Client: I have a nanobody modelled against a DUF3572 family protein from Lichenibacterium. Which surface of the target does it cover? Here are the two chains I start from.
Target sequence: MTNSHHGHTRRTSPGVDPDLLAIQALTFIASNPEHAERFLALSGLGPGDLRGAAADPAFLLGVMDYLVADEPLLLLFAADAGLAPEAVVAAHDRLSRR
Starting nanobody: EVQLVESGGGLVQPGGSLRLSCAASGGDSNSDVAGWFRQAPGKEREFVAAIEWGFGFTAYADSVKGRFTISADNSKNTAYLQMNSLKPEDTAVYYCAKNRSYDDYDWGQGTLVTVSS

Predicted complex (target, then binder):
């Protein structure tokens, strides 16, 4: 009883937290002017709206929806993050099923 | 090596408030995101809130939205979680985390929050 071992399931994929990843995906998009302009145009938002919108979990899920639906952007993000694209998609799936 | 120290936990009645702090020390980490997670007895650890330093983007679990507010003081390397309108369901050990990479995190030791009448 003195040492508590969490039952760690061995995982071959990255230990990505989907909620943390969603905010990081938004940061990636916002950091590149071309990506940011396109995202804002499609979302109907101005640049000053992002911080307020990001507080809404539904918006962050929408960011991940946008990312995974745009394969070139998904691949760029995954490469920047050092993740397999499949790990990003898996995190999106977990986020969408909550 | 980065050390994370949580503080501010304690016993509080339902409807009460607590403010948790997560101070990073020894830090050579340029982490972009800090988060709070919690684990109730017999349950899996769950996400609570996160904040990104550059743009100030925040995220919250649905169960705490509107009641909890995450903030950060970059000059002190400290993240805060203001917890209002606490419910018995919020009883848990609260952990802060800072990412070292997108899939690797530093964790604090935890601070206990008990909400009980």
């Amino acid at each position: 009883m003195t040492n508590s071992h969490h039952g760690h399931t061995r995982r071959t994929s990255p230990g990505v937290d989907p909620d943390l990843l969603a905010i990081q995906a938004l940061t990636f998009i916002a950091s590149n002017p071309e990506h940011a302009e396109r995202f804002l145009a499609l979302s109907g938002l101005g640049p000053g709206d992002l911080r307020g919108a990001a507080a809404d979990p539904a918006f962050l899920l929408g960011v991940m929806d946008y990312l995974v639906a745009d394969e070139p952007l998904l691949l760029l993000f995954a490469a920047d993050a050092g993740l397999a694209p499949e790990a990003v998609v898996a995190a999106h799936d977990r986020l969408s099923r909550r | 090596e980065v050390q994370l120290v949580e503080s501010g936990g304690g016993l509080v009645q339902p409807g009460g408030s607590l403010r948790l702090s997560c101070a990073a020390s020894g830090g050579d980490s340029n982490s972009d995101v800090a988060g709070w997670f919690r684990q109730a007895p017999g349950k899996e650890r769950e996400f609570v809130a996160a904040i990104e330093w550059g743009f100030g983007f925040t995220a919250y679990a649905d169960s705490v939205k509107g009641r909890f507010t995450i903030s950060a003081d970059n000059s002190k390397n400290t993240a805060y979680l203001q917890m209002n309108s606490l419910k018995p369901e919020d009883t848990a050990v609260y952990y802060c985390a800072k990412n070292r990479s997108y899939d690797d995190y530093d964790w604090g030791q935890g601070t206990l929050v008990t909400v009980s009448s």

Consultant: It covers a largely greasy groove between helices. One wall is the target's helix carrying Leu20, Ile23, Gln24, Thr27 and Ala30; another is formed by Leu50, Arg51 and Ala54, with Asp56 and Pro57 just beyond. Phe77, Ala81 and Leu83 line a further edge. The binder's CDR2 fills the middle: its Phe57 lies among Ile23, Leu26, Thr27, Ala30, Leu50, Arg51 and Ala54. CDR3 reaches the Phe77 edge through Tyr102. Structures and outcomes alike are computed by a structure prediction model, and no experiment has tested them. Residues are numbered straight along each chain, not by an antibody scheme.

Client: Start with that central CDR2 phenylalanine. With F57Y, is binding to the target tightened or loosened?

Consultant: Loosened, by the look of it, and severely. Phe57 sits in the greasy pocket between the two target helices. With tyrosine there, the model no longer settles on a reliable placement, so there are no new contacts to read. The substitution only adds a hydroxyl, so a plausible reason is that this polar group is poorly accommodated among such nonpolar neighbours. The template keeps Phe57.

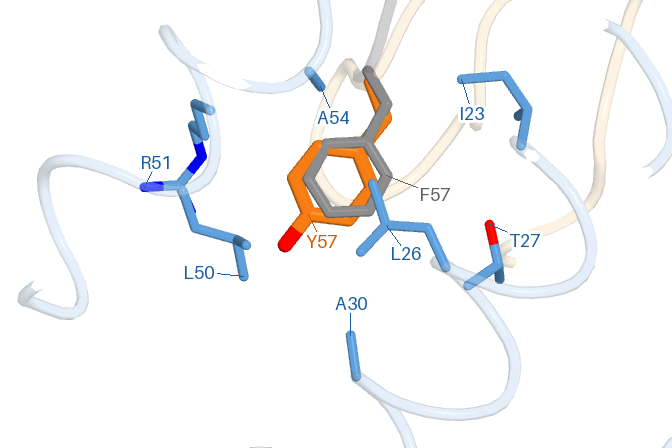
F57Y, with the old side chain in gray, the new one in orange and target residues Ile23, Leu26, Thr27, Ala30, Leu50, Arg51 and Ala54 in blue. Only one of the repeated predictions is pictured each time, with dashes for its possible hydrogen bonds; the text counts only contacts that most of the models share.

Client: Next door, Thr58 lies near the target's Ile23, Ala54, Ala55 and Leu60. I'd be much obliged if you could tell me whether T58S improves the affinity of this binder for the target.

Consultant: Yes, predicted affinity improves. Thr58 only grazes those residues, whereas Ser58 forms a backbone-to-backbone hydrogen bond with the target's Ala55. Serine lacks threonine's methyl group, and the smaller side chain may let the chains approach more closely. The gain comes despite a loss: the binder's Lys65 gives up its salt bridge with the target's Asp56. The template now carries Ser58.

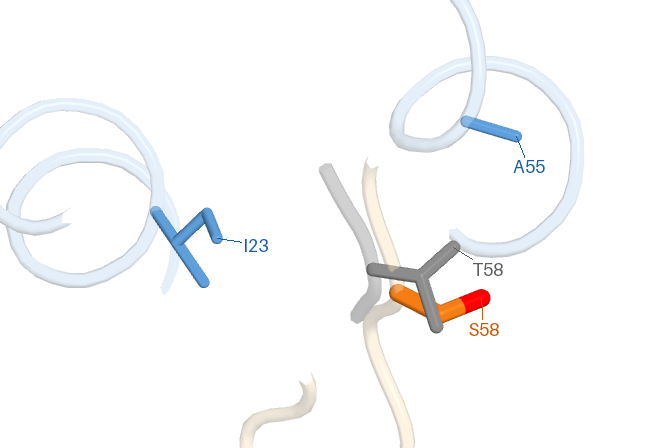
T58S beside target residues Ile23 and Ala55.

Client: Back to position 57, now with Ser58 in place. What's the likely effect of F57I?

Consultant: Likely a loss in binding, and a large one. Phe57 still fills the pocket formed by Ile23, Leu26, Thr27, Ala30, Leu50, Arg51 and Ala54. Isoleucine is just as greasy, yet again the model finds no placement it trusts. It is smaller than phenylalanine and has no flat ring, so it probably fills the space less well. Phe57 stays.

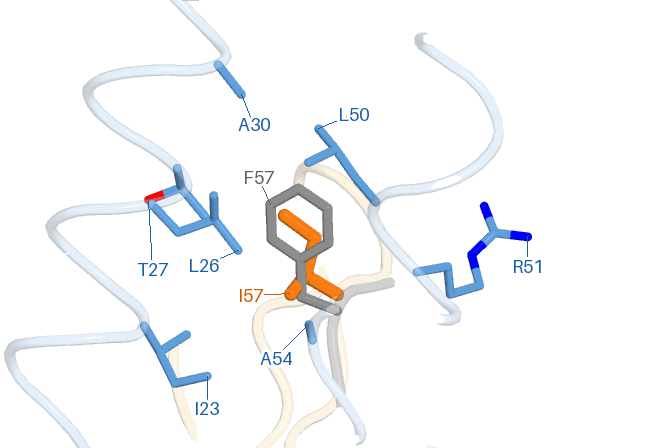
F57I in the pocket lined by target residues Ile23, Leu26, Thr27, Ala30, Leu50, Arg51 and Ala54.

Client: Gly54 is in the same loop. Is G54D likely to be harmful to binding?

Consultant: No, likely neutral. Gly54 has no steady contact with the target, and neither does Asp54. A side chain that meets nothing has little to win or lose, which probably explains the level result. The template stays with Gly54.

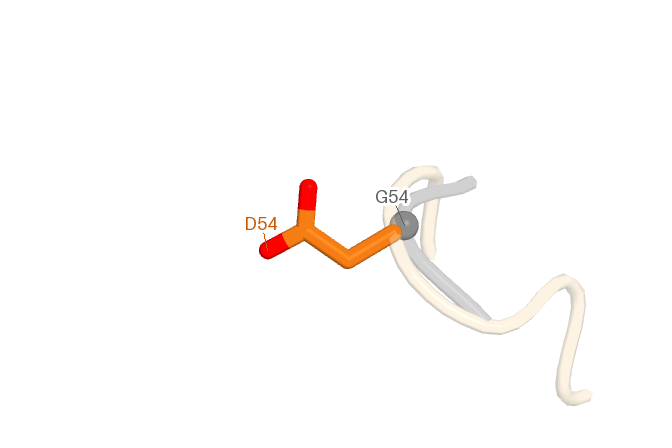
G54D in CDR2, with no target residue close enough to be drawn.

Client: Turn to CDR3, where Asp103 rests against the target's Val16 and Leu83. Could D103L boost binding?

Consultant: No, it is predicted to weaken binding. Leu103 does find greasy company, touching Leu21, Gln24, Ala81 and Leu83, but it leaves Val16. The new contacts look favorable on paper, so they don't explain the loss. One inference is that losing aspartate's negative charge costs more here than the added greasy contact returns. Asp103 remains.

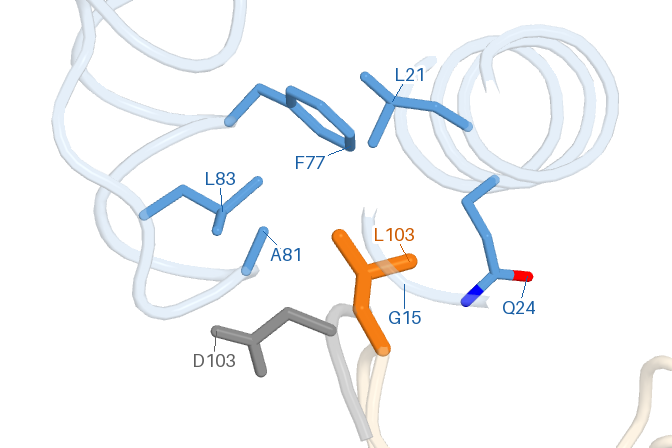
D103L, with the old binder laid onto the new pose, near target residues Gly15, Leu21, Gln24, Phe77, Ala81 and Leu83.

Client: Its neighbour Tyr102 lies against Gln24, Phe77, Ala81 and Leu83 of the target. Suppose Y102N were introduced into the binder. What would happen to its binding?

Consultant: It would probably weaken, and by a wide margin. Asn102 merely brushes Ala81, Gly82 and Leu83, losing Gln24 and Phe77 altogether. Elsewhere the binder's Val33 gains contact with Ile23, while its Tyr60 comes away from Ala55. Asparagine is short and polar, with no ring to cover this greasy edge, which is the likely reason. The template keeps Tyr102.

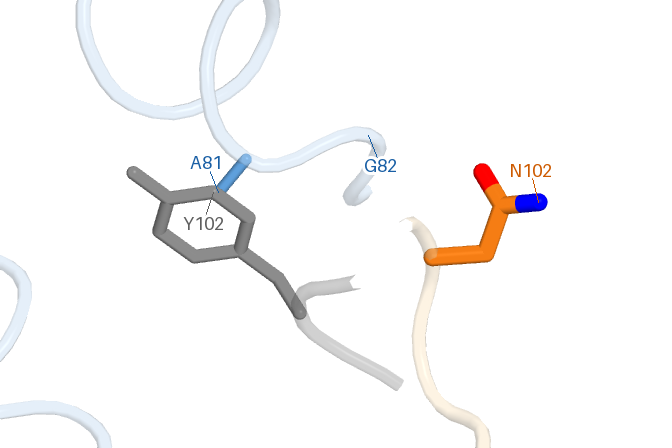
Y102N, with the old binder laid onto the new pose, near target residues Ala81 and Gly82.

Client: Ala50, at the start of CDR2, sits lightly beside the target's Leu20 and Ile23. With A50V, is binding tightened or loosened?

Consultant: Loosened, by the look of it. Val50 actually presses more fully against Leu20 and Ile23, and the binder's Val33 also reaches Leu20. But Tyr60 loses its contact with the target's Ala55. The extra bulk may nudge the binder enough to cost more than it earns, though the contacts alone don't settle it. Ala50 stays.

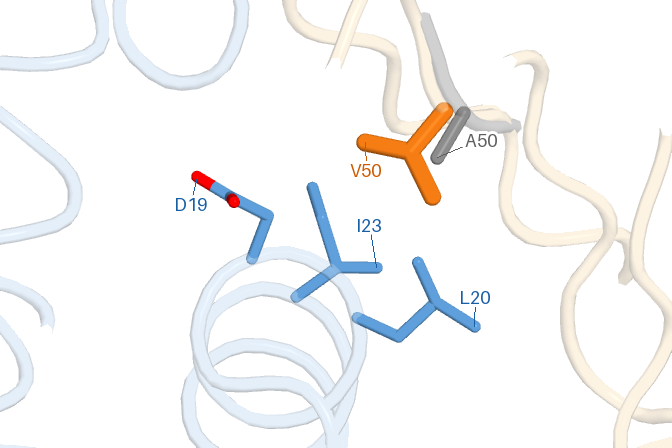
A50V near target residues Asp19, Leu20 and Ile23.

Client: Phe55, also in CDR2, lies against Thr27, Ala30 and Ser31, and its backbone hydrogen-bonds to Arg51. I'd be much obliged if you could tell me whether F55L improves the affinity.

Consultant: Yes, predicted affinity improves. Leu55 keeps Thr27, Ala30 and the backbone bond to Arg51, giving up only Ser31. Around it, the backbone of the binder's Gly56 also bonds to Arg51, and Asp103 now touches Gly15. Less helpfully, the binder's Asp62 comes near the target's Asp56, which has the same charge. Leucine is smaller but still greasy, so it may let the loop settle better here. The template now carries Leu55 as well as Ser58.

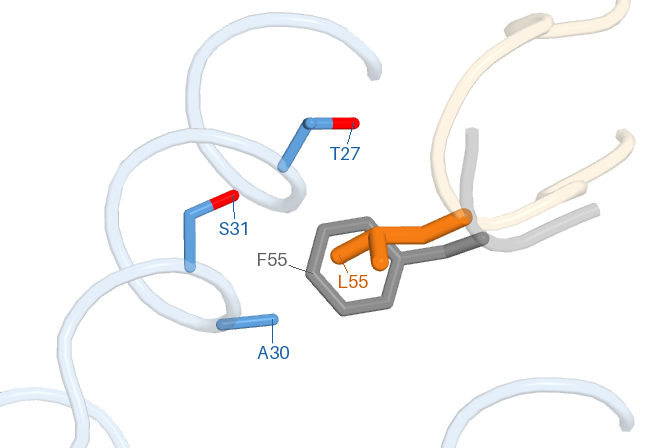
F55L near target residues Thr27, Ala30 and Ser31.

Client: Ile51, another CDR2 residue, grazes the target's Ile23. What's the likely effect of I51Y?

Consultant: Likely a gain in binding. Yet Tyr51 makes no steady contact with the target, and even the light touch on Ile23 goes. The predicted pose shifts, so the benefit may be indirect, but the contacts don't reveal its source. The template now holds Tyr51, Leu55 and Ser58.

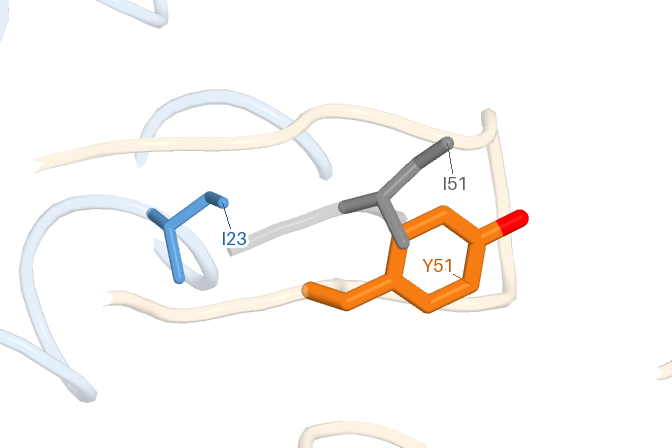
I51Y near target residue Ile23.

Client: Return to Tyr102, still set against Gln24, Phe77, Ala81 and Leu83. Is Y102K likely to be harmful to binding?

Consultant: Yes, likely harmful. Lys102 keeps only Ala81. Nearby, the binder's Asp103 loses Val16 and its Tyr105 loses Asp17. Lysine is long, but it is charged and has no aromatic ring, so it probably makes a poor cover for this greasy edge. Tyr102 stays.

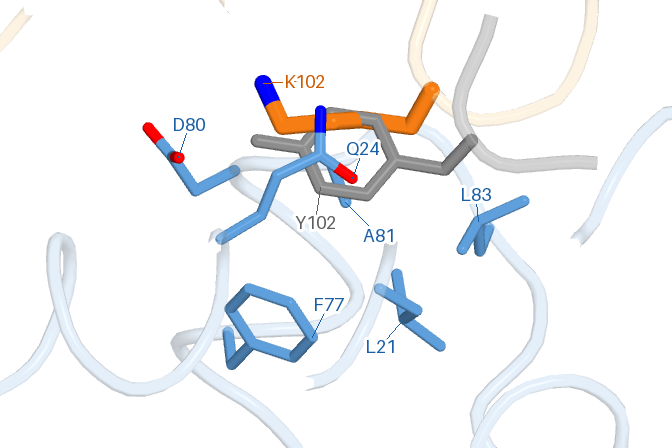
Y102K near target residues Leu21, Gln24, Phe77, Asp80, Ala81 and Leu83.

Client: In this template Asp103 touches Gly15, Val16 and Leu83, and its backbone bonds to the backbone of Gly15. Could D103E, which keeps the charge, boost binding?

Consultant: No, the prediction is for weaker binding. Glu103 still rests on Val16 and Leu83, but both the contact and the backbone bond with Gly15 disappear. Tyr102 gains Leu21, while the side chain of Tyr105 loses its hydrogen bond to the backbone of Asp17. Since the charge is unchanged, the extra length is the likely culprit. Asp103 remains.

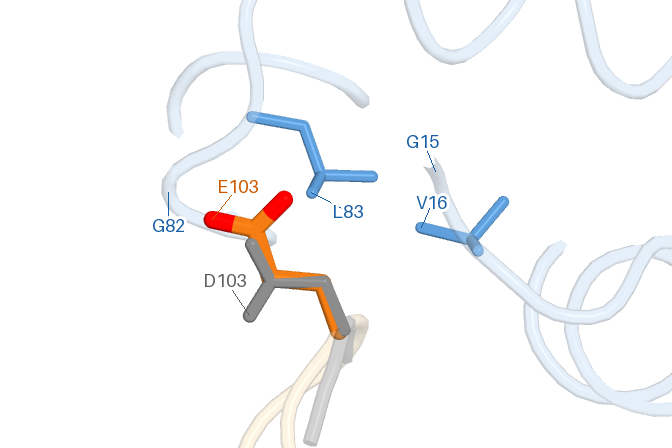
D103E near target residues Gly15, Val16, Gly82 and Leu83.

Client: Ala59 sits lightly among Ile23, Ala54, Ala55 and Leu60 of the target. Suppose A59L were introduced. What would happen to binding?

Consultant: It would probably weaken drastically. The model can no longer place the binder with any assurance, so no replacement contacts can be described. Leucine is much bulkier than alanine, and there is probably too little room for it between the chains. Ala59 stays.

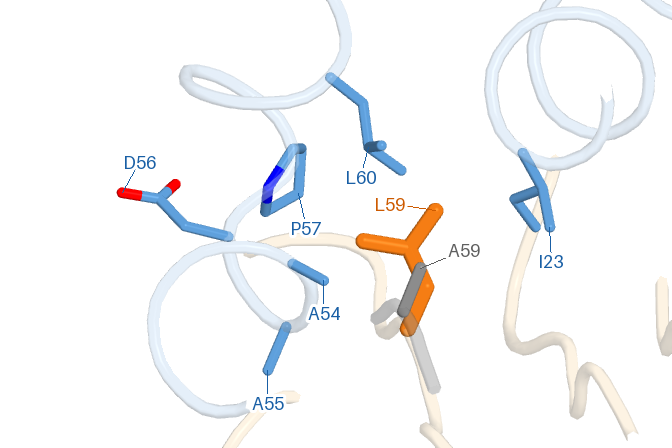
A59L near target residues Ile23, Ala54, Ala55, Asp56, Pro57 and Leu60.

Client: Glu52 in CDR2 lies against Ile23 and Thr27 and hydrogen-bonds to Thr27. With E52H, is binding tightened or loosened?

Consultant: Loosened, by the look of it, and heavily. With His52 the predicted interface loses its definition, leaving no dependable contacts to compare. Histidine lacks glutamate's acidic group, so the bond to Thr27 may not be replaced. The template keeps Glu52.

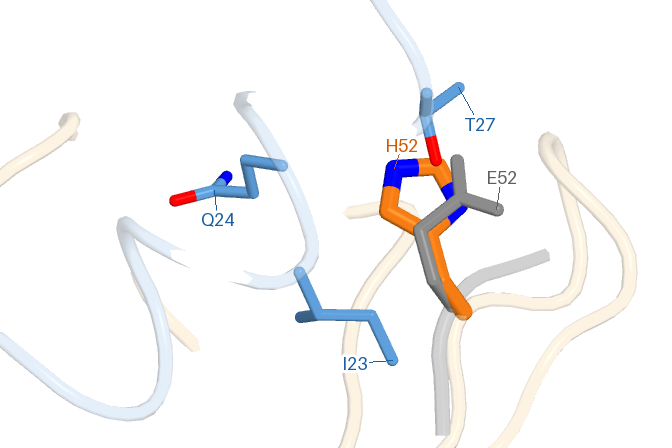
E52H, laid onto the earlier design's pose, near target residues Ile23, Gln24 and Thr27.

Client: Then a smaller polar residue at the same place. I'd be much obliged if you could tell me whether E52N improves the affinity.

Consultant: No, predicted affinity drops, again by a large margin. Here too the model cannot settle on a binding arrangement. Asparagine can hydrogen-bond, but it is shorter than glutamate and uncharged, so it probably can't stand in for it beside Thr27 and Ile23. Glu52 stays.

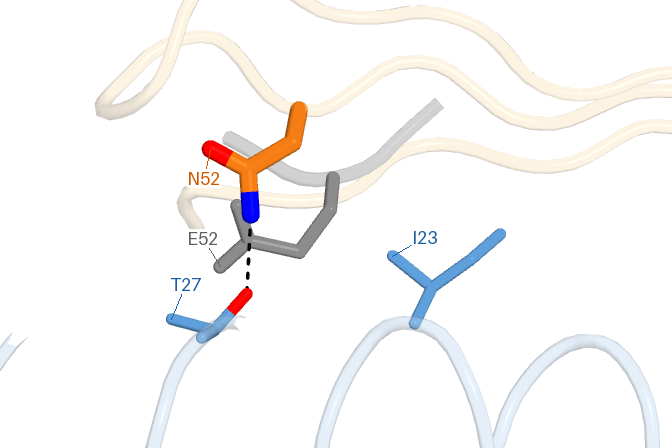
E52N near target residues Ile23 and Thr27.

Client: Leu55 now rests on Thr27 and Ala30. What's the likely effect of L55E?

Consultant: Likely a loss in binding. On paper the contacts survive: Glu55 still meets Thr27 and Ala30, and its backbone still bonds to Arg51. What changes is the character of the side chain, and a negative charge is probably a poorer match than leucine for this surface. Leu55 stays.

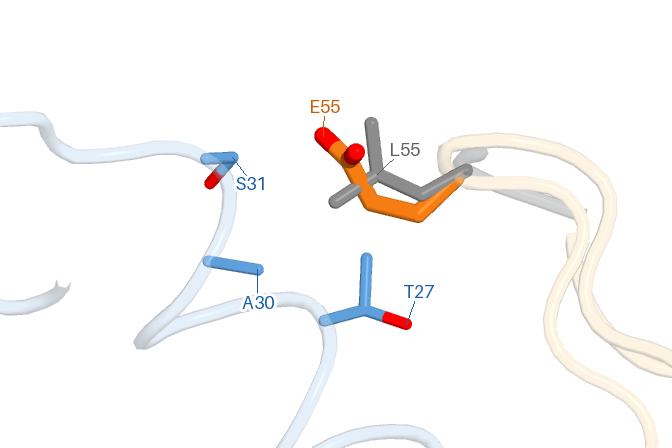
L55E near target residues Thr27, Ala30 and Ser31.

Client: Asp104, in CDR3, brushes the target's Thr12 and Ser13. Is D104S likely to be harmful?

Consultant: No, likely neutral. Ser104 still brushes Ser13 and drifts from Thr12. Neither side chain is much engaged, so the exchange probably costs little. The template keeps Asp104.

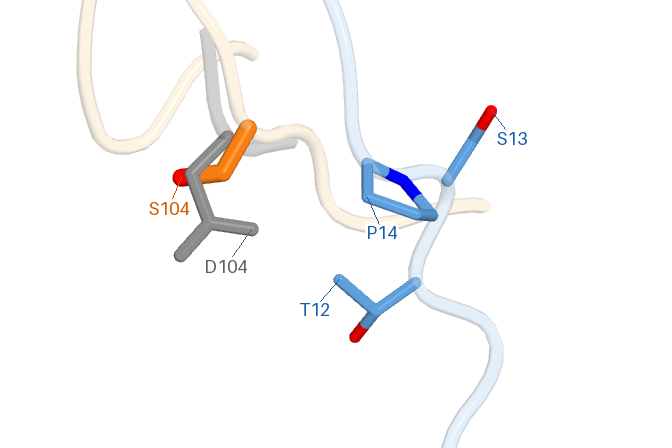
D104S near target residues Thr12, Ser13 and Pro14.

Client: And Asp103 once more, with its Gly15 backbone bond and its contacts to Gly15, Val16 and Leu83. Could D103T boost binding?

Consultant: No, binding is expected to weaken. Thr103 keeps only Leu83. Tyr102 gains a hydrogen bond to Asp80 but leaves Leu83, while Asp32 loses its bond to Gln24 and Tyr105 its bond to the backbone of Asp17. Threonine is close to aspartate in size but has no charge, so the acidic group probably matters here. Asp103 stays.

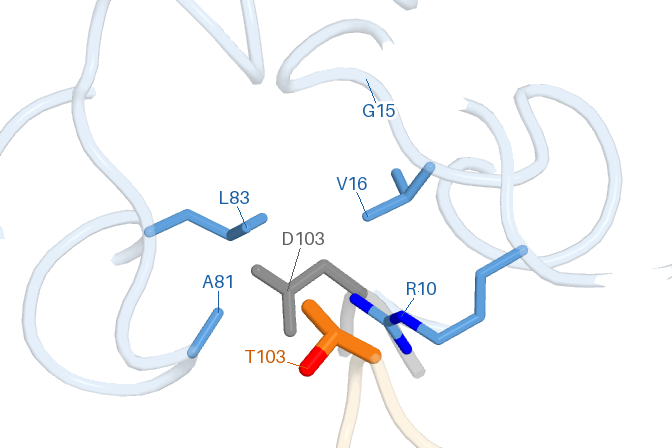
D103T near target residues Arg10, Gly15, Val16, Ala81 and Leu83.

Client: Which design does that leave as the best?

Consultant: The starting nanobody with I51Y + F55L + T58S, which is predicted to bind far better than the start.
Best design: EVQLVESGGGLVQPGGSLRLSCAASGGDSNSDVAGWFRQAPGKEREFVAAYEWGLGFSAYADSVKGRFTISADNSKNTAYLQMNSLKPEDTAVYYCAKNRSYDDYDWGQGTLVTVSS

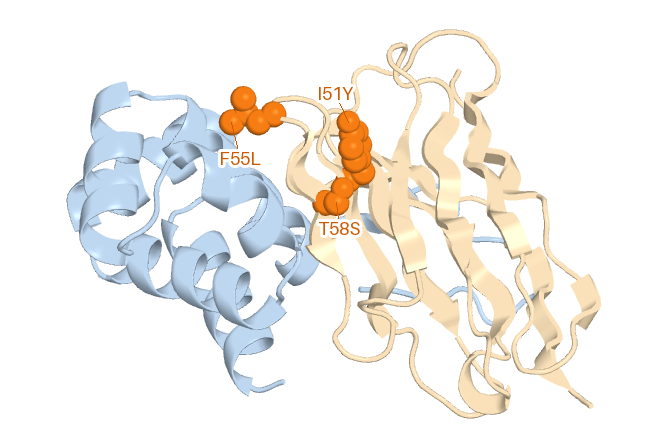
The whole final complex, target in pale blue and binder in pale orange, with the side chains that differ from the start as orange spheres.

Client: So what does this target want from a binder?

Consultant: The predictions favor a greasy, closely fitted CDR2. Position 57 carries the core and wants phenylalanine: neither an added hydroxyl nor a smaller aliphatic side chain is tolerated. Position 52 wants glutamate beside Thr27 and Ile23, as both histidine and asparagine fare far worse. Position 55 favors leucine over phenylalanine, and disfavors a negative charge. At 58, serine is preferred to threonine, alongside a backbone bond to Ala55. Positions 50 and 59 favor alanine, so added bulk is best avoided there.

In CDR3, position 102 wants a broad aromatic side chain over Gln24, Phe77, Ala81 and Leu83; asparagine and lysine both lose ground. Position 103 favors aspartate: leucine, glutamate and threonine all do worse, which points to short and acidic together. Tyrosine at 51 helps for reasons the contacts don't show, so it is a weak basis for a general rule. Positions 54 and 104 hardly respond to the substitutions tried, so they offer little leverage. One caution runs through all of this: more contact doesn't guarantee a better prediction, as A50V and D103L both show.